User: The target is a cysteine hydrolase family protein from Pseudomonas aeruginosa.

Target sequence: MDELLWAHDIETLLIAGATTSGVVLTTVRQAFDLDYQLVVLRDGCVDGDAELHDYLMARVISDHATITEIDEVAKTLRM

Starting minibinder: SLSLRLVVDPPGPFRPDLDPDDPRLQRAAQKLLDLPRETGAEAPVRTVEAFIELMRRGRKFRFAVFDADGRPAPDLEIEAQ

Predicted complex (target, then binder):
């Protein structure tokens, strides 16, 4: 089974999805503990509570990941 | 040049609280659908509705980044926003 190769061979993850306070936050915390470099796509994440989404991005997720927008990543990937 | 590959994790709990007509969810799904296409990568689904359904079914997903040789890309210089 090659899931362990993910942890050792993949160094940068872009994270998005729903909800910001749910599976996104869980994924960020777990991947951070596994020493991945994390990029969270704030405009690719949604929460039913927009104020909570903004708070988590600014105050919690920012301590674990580089927060950016999808268009910035797209520019980088085209290089 | 770099490429993306979607890594789909095992399903989480269903999210009935996500309204498929919510403009924020529609916009996020559209941007995420467009991202692999802008890089020449295969998109995981073809429509915004299908992407939203993945989210509502509790699918966690991540994008792994690879270089032109298909190796994991160790460094991305991305400015924080």

Reply: All structures and binding outcomes here are computed predictions, not measurements.

User: What happens if the binder gets phenylalanine in place of Leu32, serine in place of Glu38 and threonine in place of Ala73?

Reply: It is less likely to bind, by the model, so the starting design remains the baseline. Leu32, in the first helix, rests against the target's Ala16, Gly44 and Ile70. In the loops, Glu38 forms a salt bridge with target Arg78, and Ala73 grazes target Glu11. The variant cannot be placed reliably, and no single mutation can be blamed.

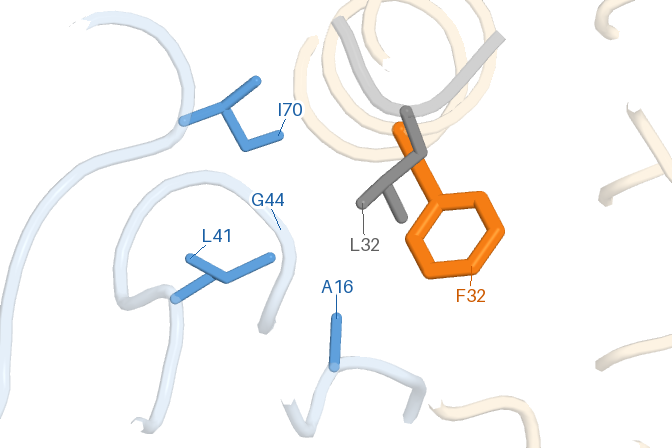
Phenylalanine (orange) in place of Leu32 (gray), with target Ala16, Leu41, Gly44 and Ile70 in blue. Each close-up shows one of several predicted models, with close polar atoms joined by dashes; some don't hold up in repeat predictions, and the text doesn't count them.

User: What about proline in place of Val65?

Reply: The modelled chance of binding is about the same, so the baseline stays. Val65, in the second strand, lies against target Leu14, while proline just brushes target Thr27. The binder sits differently, so this says little about proline in the original arrangement.

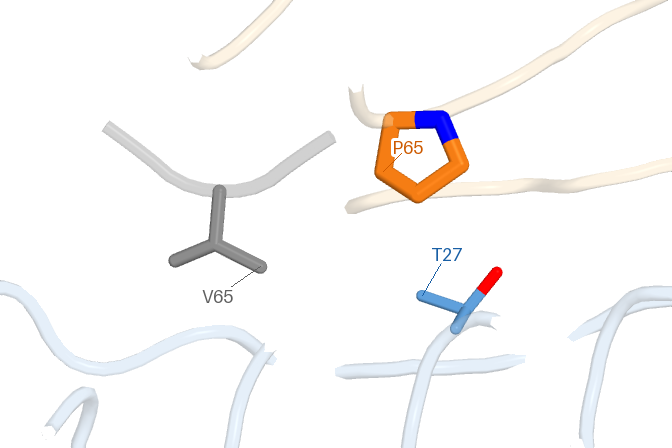
Proline in place of Val65 near target Thr27, with the old binder overlaid on the new pose.

User: And methionine in place of Leu4?

Reply: Binding is about as likely, by the model. This first-strand position goes from packing against target Leu77 to skimming it, at no evident cost. Leucine stays.

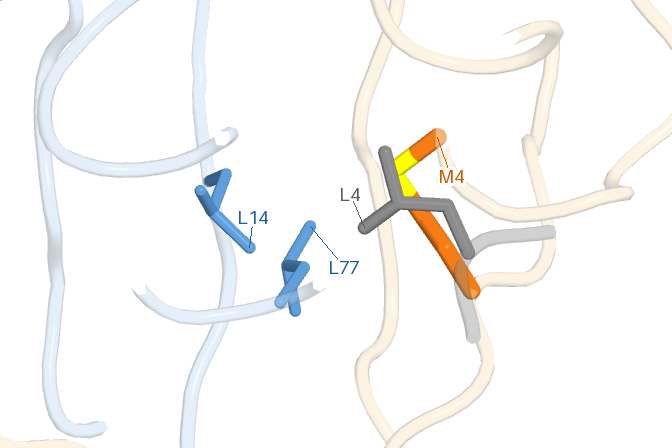
Methionine in place of Leu4, with target Leu14 and Leu77.

User: Suppose a round combines methionine in place of Phe61, methionine in place of Phe63 and isoleucine in place of Leu76.

Reply: The predicted likelihood hardly moves, and none is kept. In the second strand, position 61 trades packing against target Gly17 for faint contacts, while position 63 keeps its packing and backbone hydrogen bond with target Leu14. The loop's Ile76 settles against target Thr12.

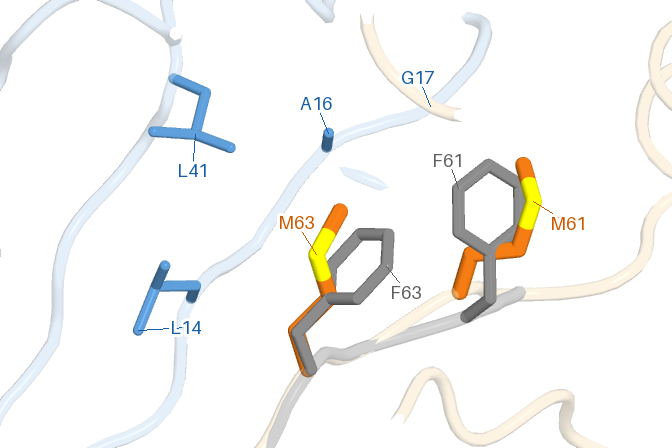
Methionines in place of Phe61 and Phe63, with target Leu14, Ala16, Gly17 and Leu41.

User: What does lysine in place of Glu38 do?

Reply: It leaves the design about as likely to bind, by the model, and is not adopted. The salt bridge switches from target Arg78 to target Asp71, suggesting that either charge can find a partner here. Lysine also meets target Ala74, while the binder's Leu25 and Leu32 each lose some packing.

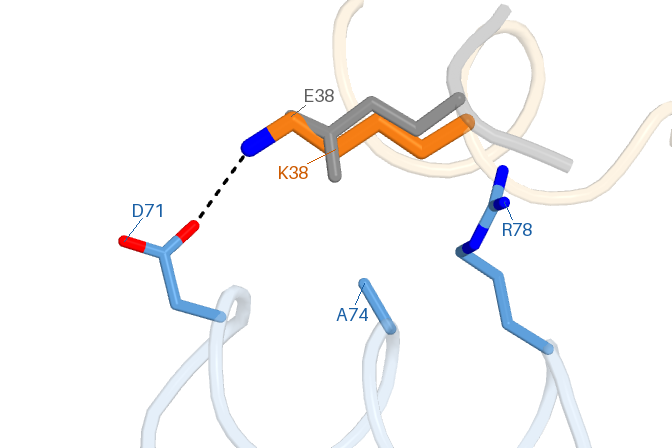
Lysine in place of Glu38, with target Asp71, Ala74 and Arg78.

User: How about tyrosine in place of Leu35?

Reply: By the model, that is less likely to bind. This loop leucine nestles against target Ile70 and Ala74, and with tyrosine no dependable arrangement emerges. The larger ring may not fit, and leucine stays.

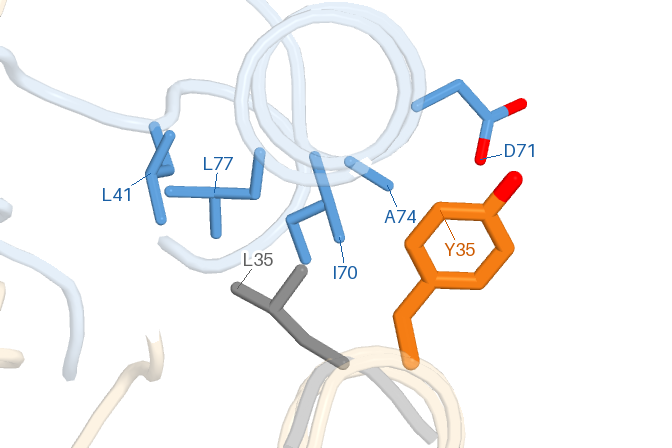
Tyrosine in place of Leu35, with target Ile70, Ala74 and Leu77.

User: And asparagine in place of Ala28?

Reply: Binding is predicted to be less likely, so alanine stays. Ala28 brings the first helix close against target Gly44. The variant's placement is uncertain, but a larger, polar group plausibly lacks room there.

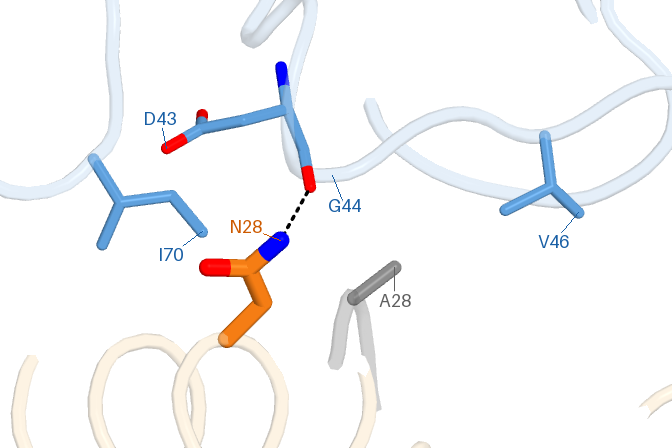
Asparagine in place of Ala28, with target Asp43, Gly44 and Val46.

User: What about alanine in place of Leu35?

Reply: The model finds it about as likely to bind, and the baseline holds. Contact with target Ile70 and Ala74 fades and the binder shifts, leaving target Thr19 while its Leu76 reaches target Leu14. Position 35 seems to tolerate shrinking better than added bulk.

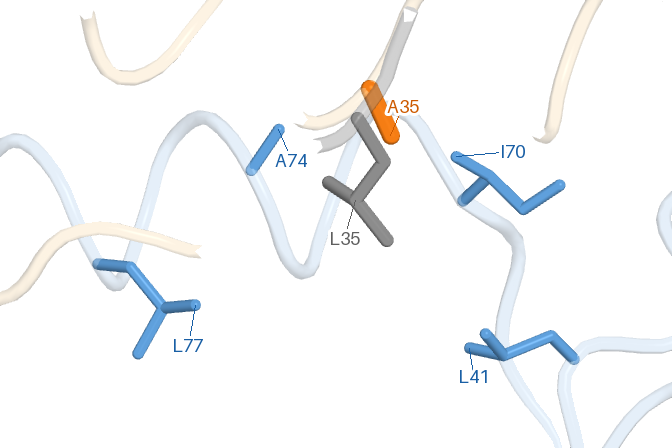
Alanine in place of Leu35, with target Ile70 and Ala74.

User: And phenylalanine in place of Leu76?

Reply: The computed chance of binding is essentially level, so leucine stays. It lightly touches target Thr12, Leu14 and Thr76, whereas the ring packs against target Leu14, Thr76 and Leu77. The contacts do not explain why that brings no gain.

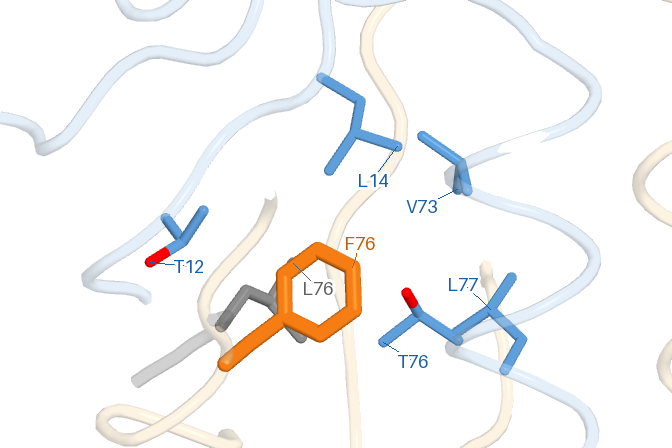
Phenylalanine in place of Leu76, with target Leu14, Thr76 and Leu77.

User: What comes of glutamate in place of Leu32?

Reply: The design is far less likely to bind, by the model, and is dropped. No trustworthy complex is predicted. Leucine occupies a nonpolar patch formed by target Ala16, Gly44 and Ile70, where burying a charge is probably costly.

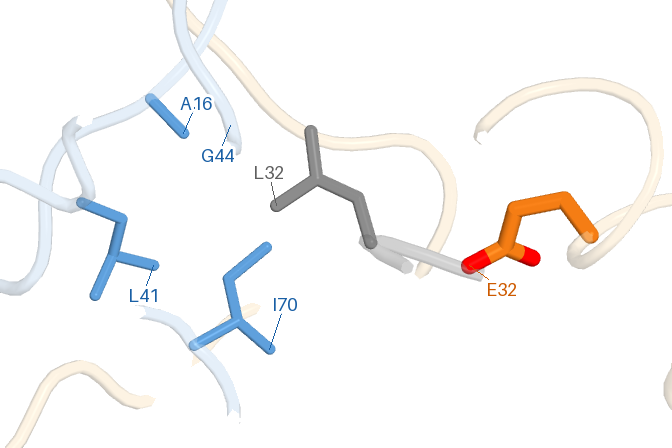
Glutamate in place of Leu32, overlaid on the earlier pose, with target Ala16, Gly44 and Ile70.

User: And tyrosine in place of Phe63?

Reply: Predicted binding is about equally likely, so phenylalanine remains. The packing and backbone hydrogen bond with target Leu14 persist, as they do with methionine. A bond between backbones can accommodate different side chains, which may explain the tolerance.

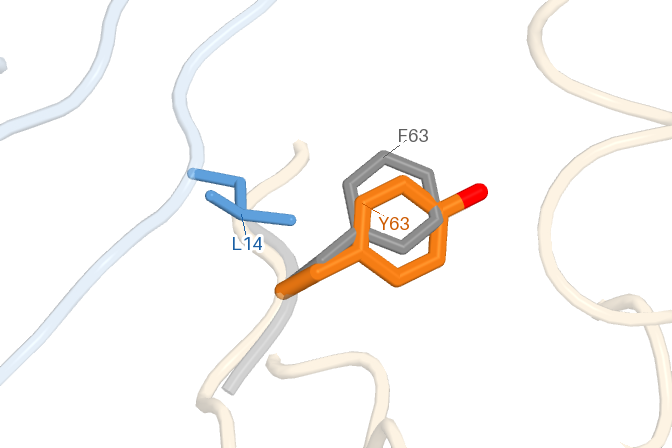
Tyrosine in place of Phe63, with target Leu14.

User: How does glutamine in place of Ile78 fare?

Reply: It is about as likely to bind, by the model, and is not kept. The loop isoleucine lies against target Val39, Thr68 and Val73, while glutamine makes no lasting contact and the binder sits differently. The contacts leave the even outcome unexplained.

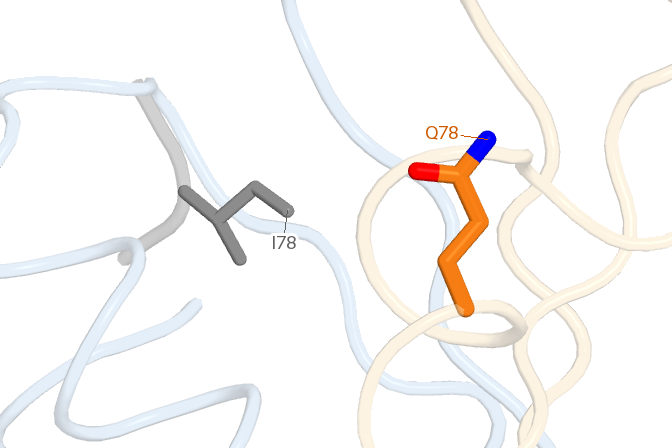
Glutamine in place of Ile78, with the old binder overlaid on the new pose.

User: What about tyrosine in place of Ser1, glutamate in place of Arg24 and lysine in place of Ile78?

Reply: Together they make binding less likely, by the model, and are dropped. Ser1 has no stable partner, but Arg24, in the first helix, hydrogen-bonds to the backbone of target Asp47. Glutamate cannot donate that bond, and lysine brings charge to Ile78's largely nonpolar site. Either could matter, though the variant has no reliable placement to inspect.

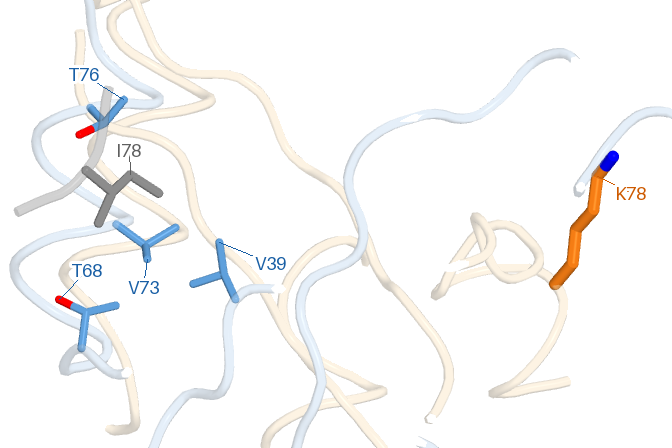
Lysine in place of Ile78, overlaid on the earlier pose, with target Val39, Thr68 and Val73.

User: And arginine in place of Lys31?

Reply: This design is more likely to bind, by the model, and becomes the baseline. From the first helix, lysine pairs with target Asp43 and leans on target Ile70. Arginine keeps both and adds a salt bridge to target Asp71. Its broad charged group spans the two acids, which probably outweighs the contacts lost with target Thr19 and Val46.

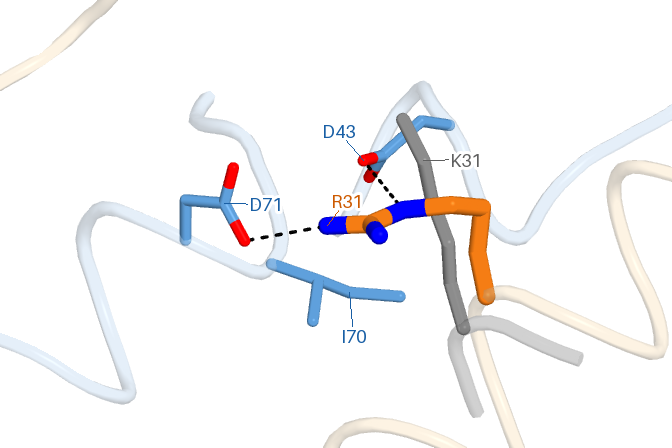
Arginine in place of Lys31, with target Asp43, Ile70 and Asp71.

User: On that baseline, what does proline in place of Lys60 do?

Reply: Binding becomes far more likely, by the model, and proline is carried forward. Lysine only grazes target Val23 and Thr27, whereas proline packs against both, and the binder's Arg62 also settles on that threonine. The compact nonpolar ring seems to suit this surface and may stiffen the loop entering the second strand.

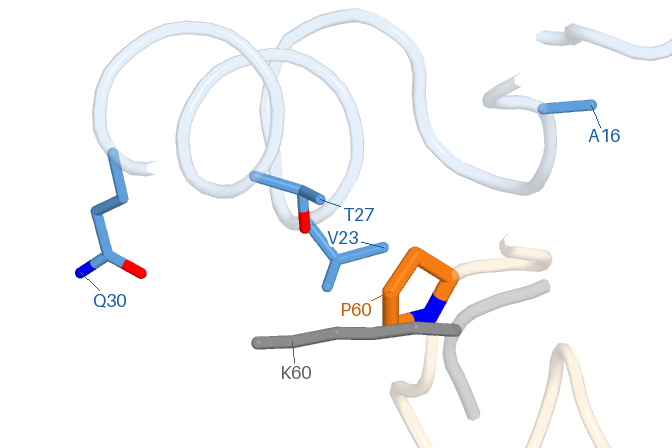
Proline in place of Lys60, with target Val23 and Thr27.

User: What about a round with valine in place of Phe61, valine in place of Ala73 and asparagine in place of Asp75?

Reply: The model makes this more likely to bind, and all three join the baseline. Val61 preserves the backbone bond to target Ala16 and the packing there and at target Gly17. Position 73 goes from brushing target Glu11 to backbone hydrogen bonding with target Thr12. In the same loop, Asn75 removes a negative charge near target Glu11. Better pairing and less repulsion may both help, but their shares cannot be separated.

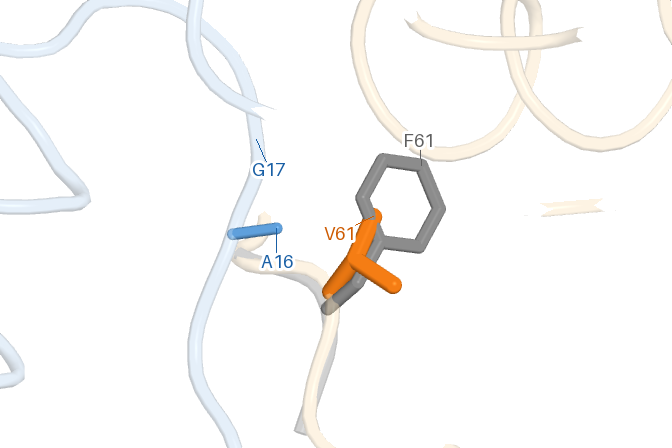
Valine in place of Phe61, with target Ala16 and Gly17.

User: And glutamine in place of Leu76?

Reply: That is far less likely to bind, by the model, so leucine stays. In this baseline it packs against target Thr12 and Thr76, with a backbone hydrogen bond to target Gln37. Glutamine holds none of these. Given the earlier tolerance of phenylalanine and isoleucine, the position appears to need a hydrophobic side chain.

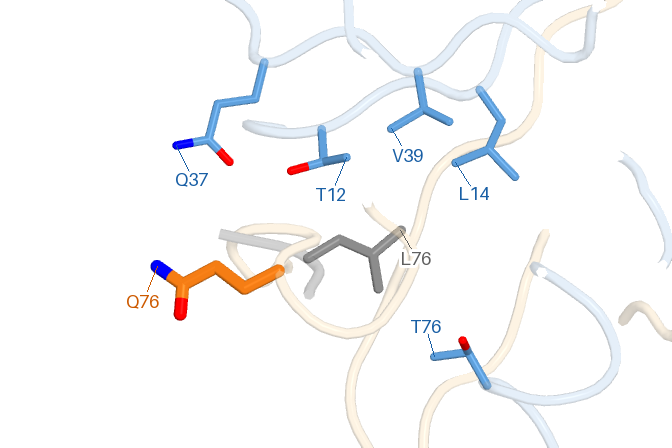
Glutamine in place of Leu76, with target Thr12, Gln37 and Thr76.

User: How about leucine in place of Gly12, isoleucine in place of Arg62 and arginine in place of Glu77?

Reply: The predicted chance of binding falls, and the baseline stands. Leu12 gives its loop new contacts with target Val23 and Thr26, Ile62 keeps target Thr27 and adds target Leu13, and position 77 still skims target Thr76. However, the binder's Val73 loses its backbone pairing with target Thr12, which may outweigh the added packing.

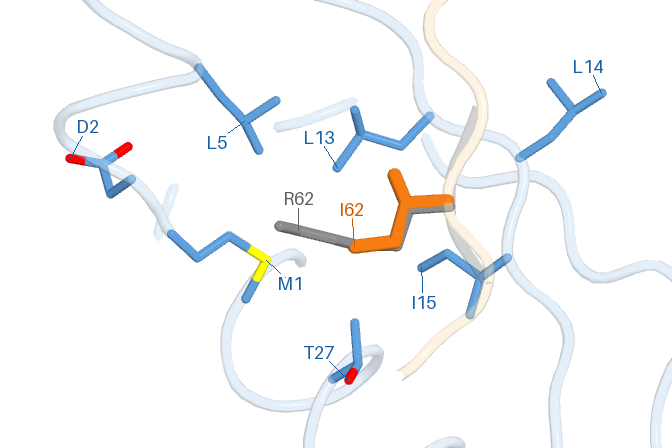
Isoleucine in place of Arg62, with target Leu13 and Thr27.

User: And histidine in place of Leu2, tyrosine in place of Val7 and asparagine in place of Arg62?

Reply: By the model, binding is less likely, so none is kept. His2 retains leucine's contacts with target Leu77, Tyr7 brings an unengaged loop position onto target Ile10, and position 62 moves from target Thr27 to target Leu13. The binder's Arg31 also slips off target Ile70. Both rounds replacing Arg62 do worse, but neither isolates it.

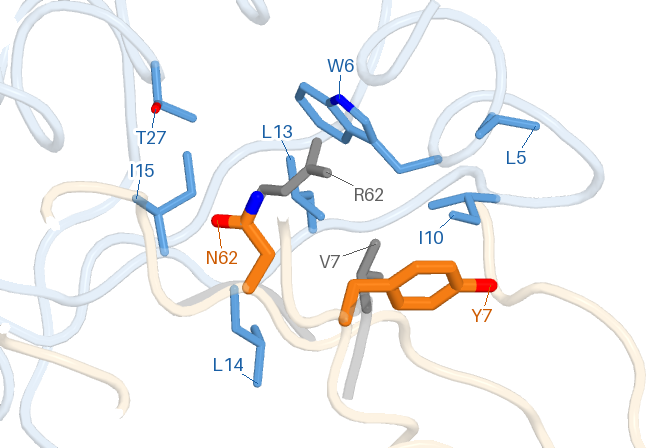
Asparagine in place of Arg62 and tyrosine in place of Val7, with target Ile10, Leu13 and Thr27.

User: Which design is best overall?

Reply: The one carrying Arg31, Pro60, Val61, Val73 and Asn75. By the model, it is far more likely to bind than the start, and its interface is confidently predicted.

Final sequence: SLSLRLVVDPPGPFRPDLDPDDPRLQRAAQRLLDLPRETGAEAPVRTVEAFIELMRRGRPVRFAVFDADGRPVPNLEIEAQ

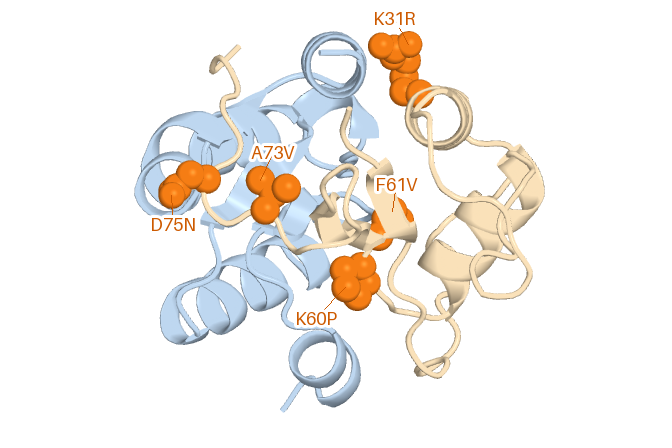
The final complex, with the target pale blue, the binder pale orange and the changed side chains as orange spheres.

User: What does this target want from a binder?

Reply: The predictions favor backbone pairing with the target's strand at Thr12, Leu14 and Ala16, supplied by binder positions 73, 63 and 61. The latter two accept several largely nonpolar side chains. The binder's ends add backbone bonds to target Leu77 and Ile67.

Among side chains, they favor proline at 60 against target Val23 and Thr27, and arginine at 31 between target Asp43 and Asp71. They also favor leucine at binder position 32, a hydrophobic residue at 76, a small one at 28 and, less certainly, arginine at 62.

They argue against glutamate at 32, glutamine at 76, and added bulk at 28 or 35. Extra packing alone does not reliably improve predicted binding.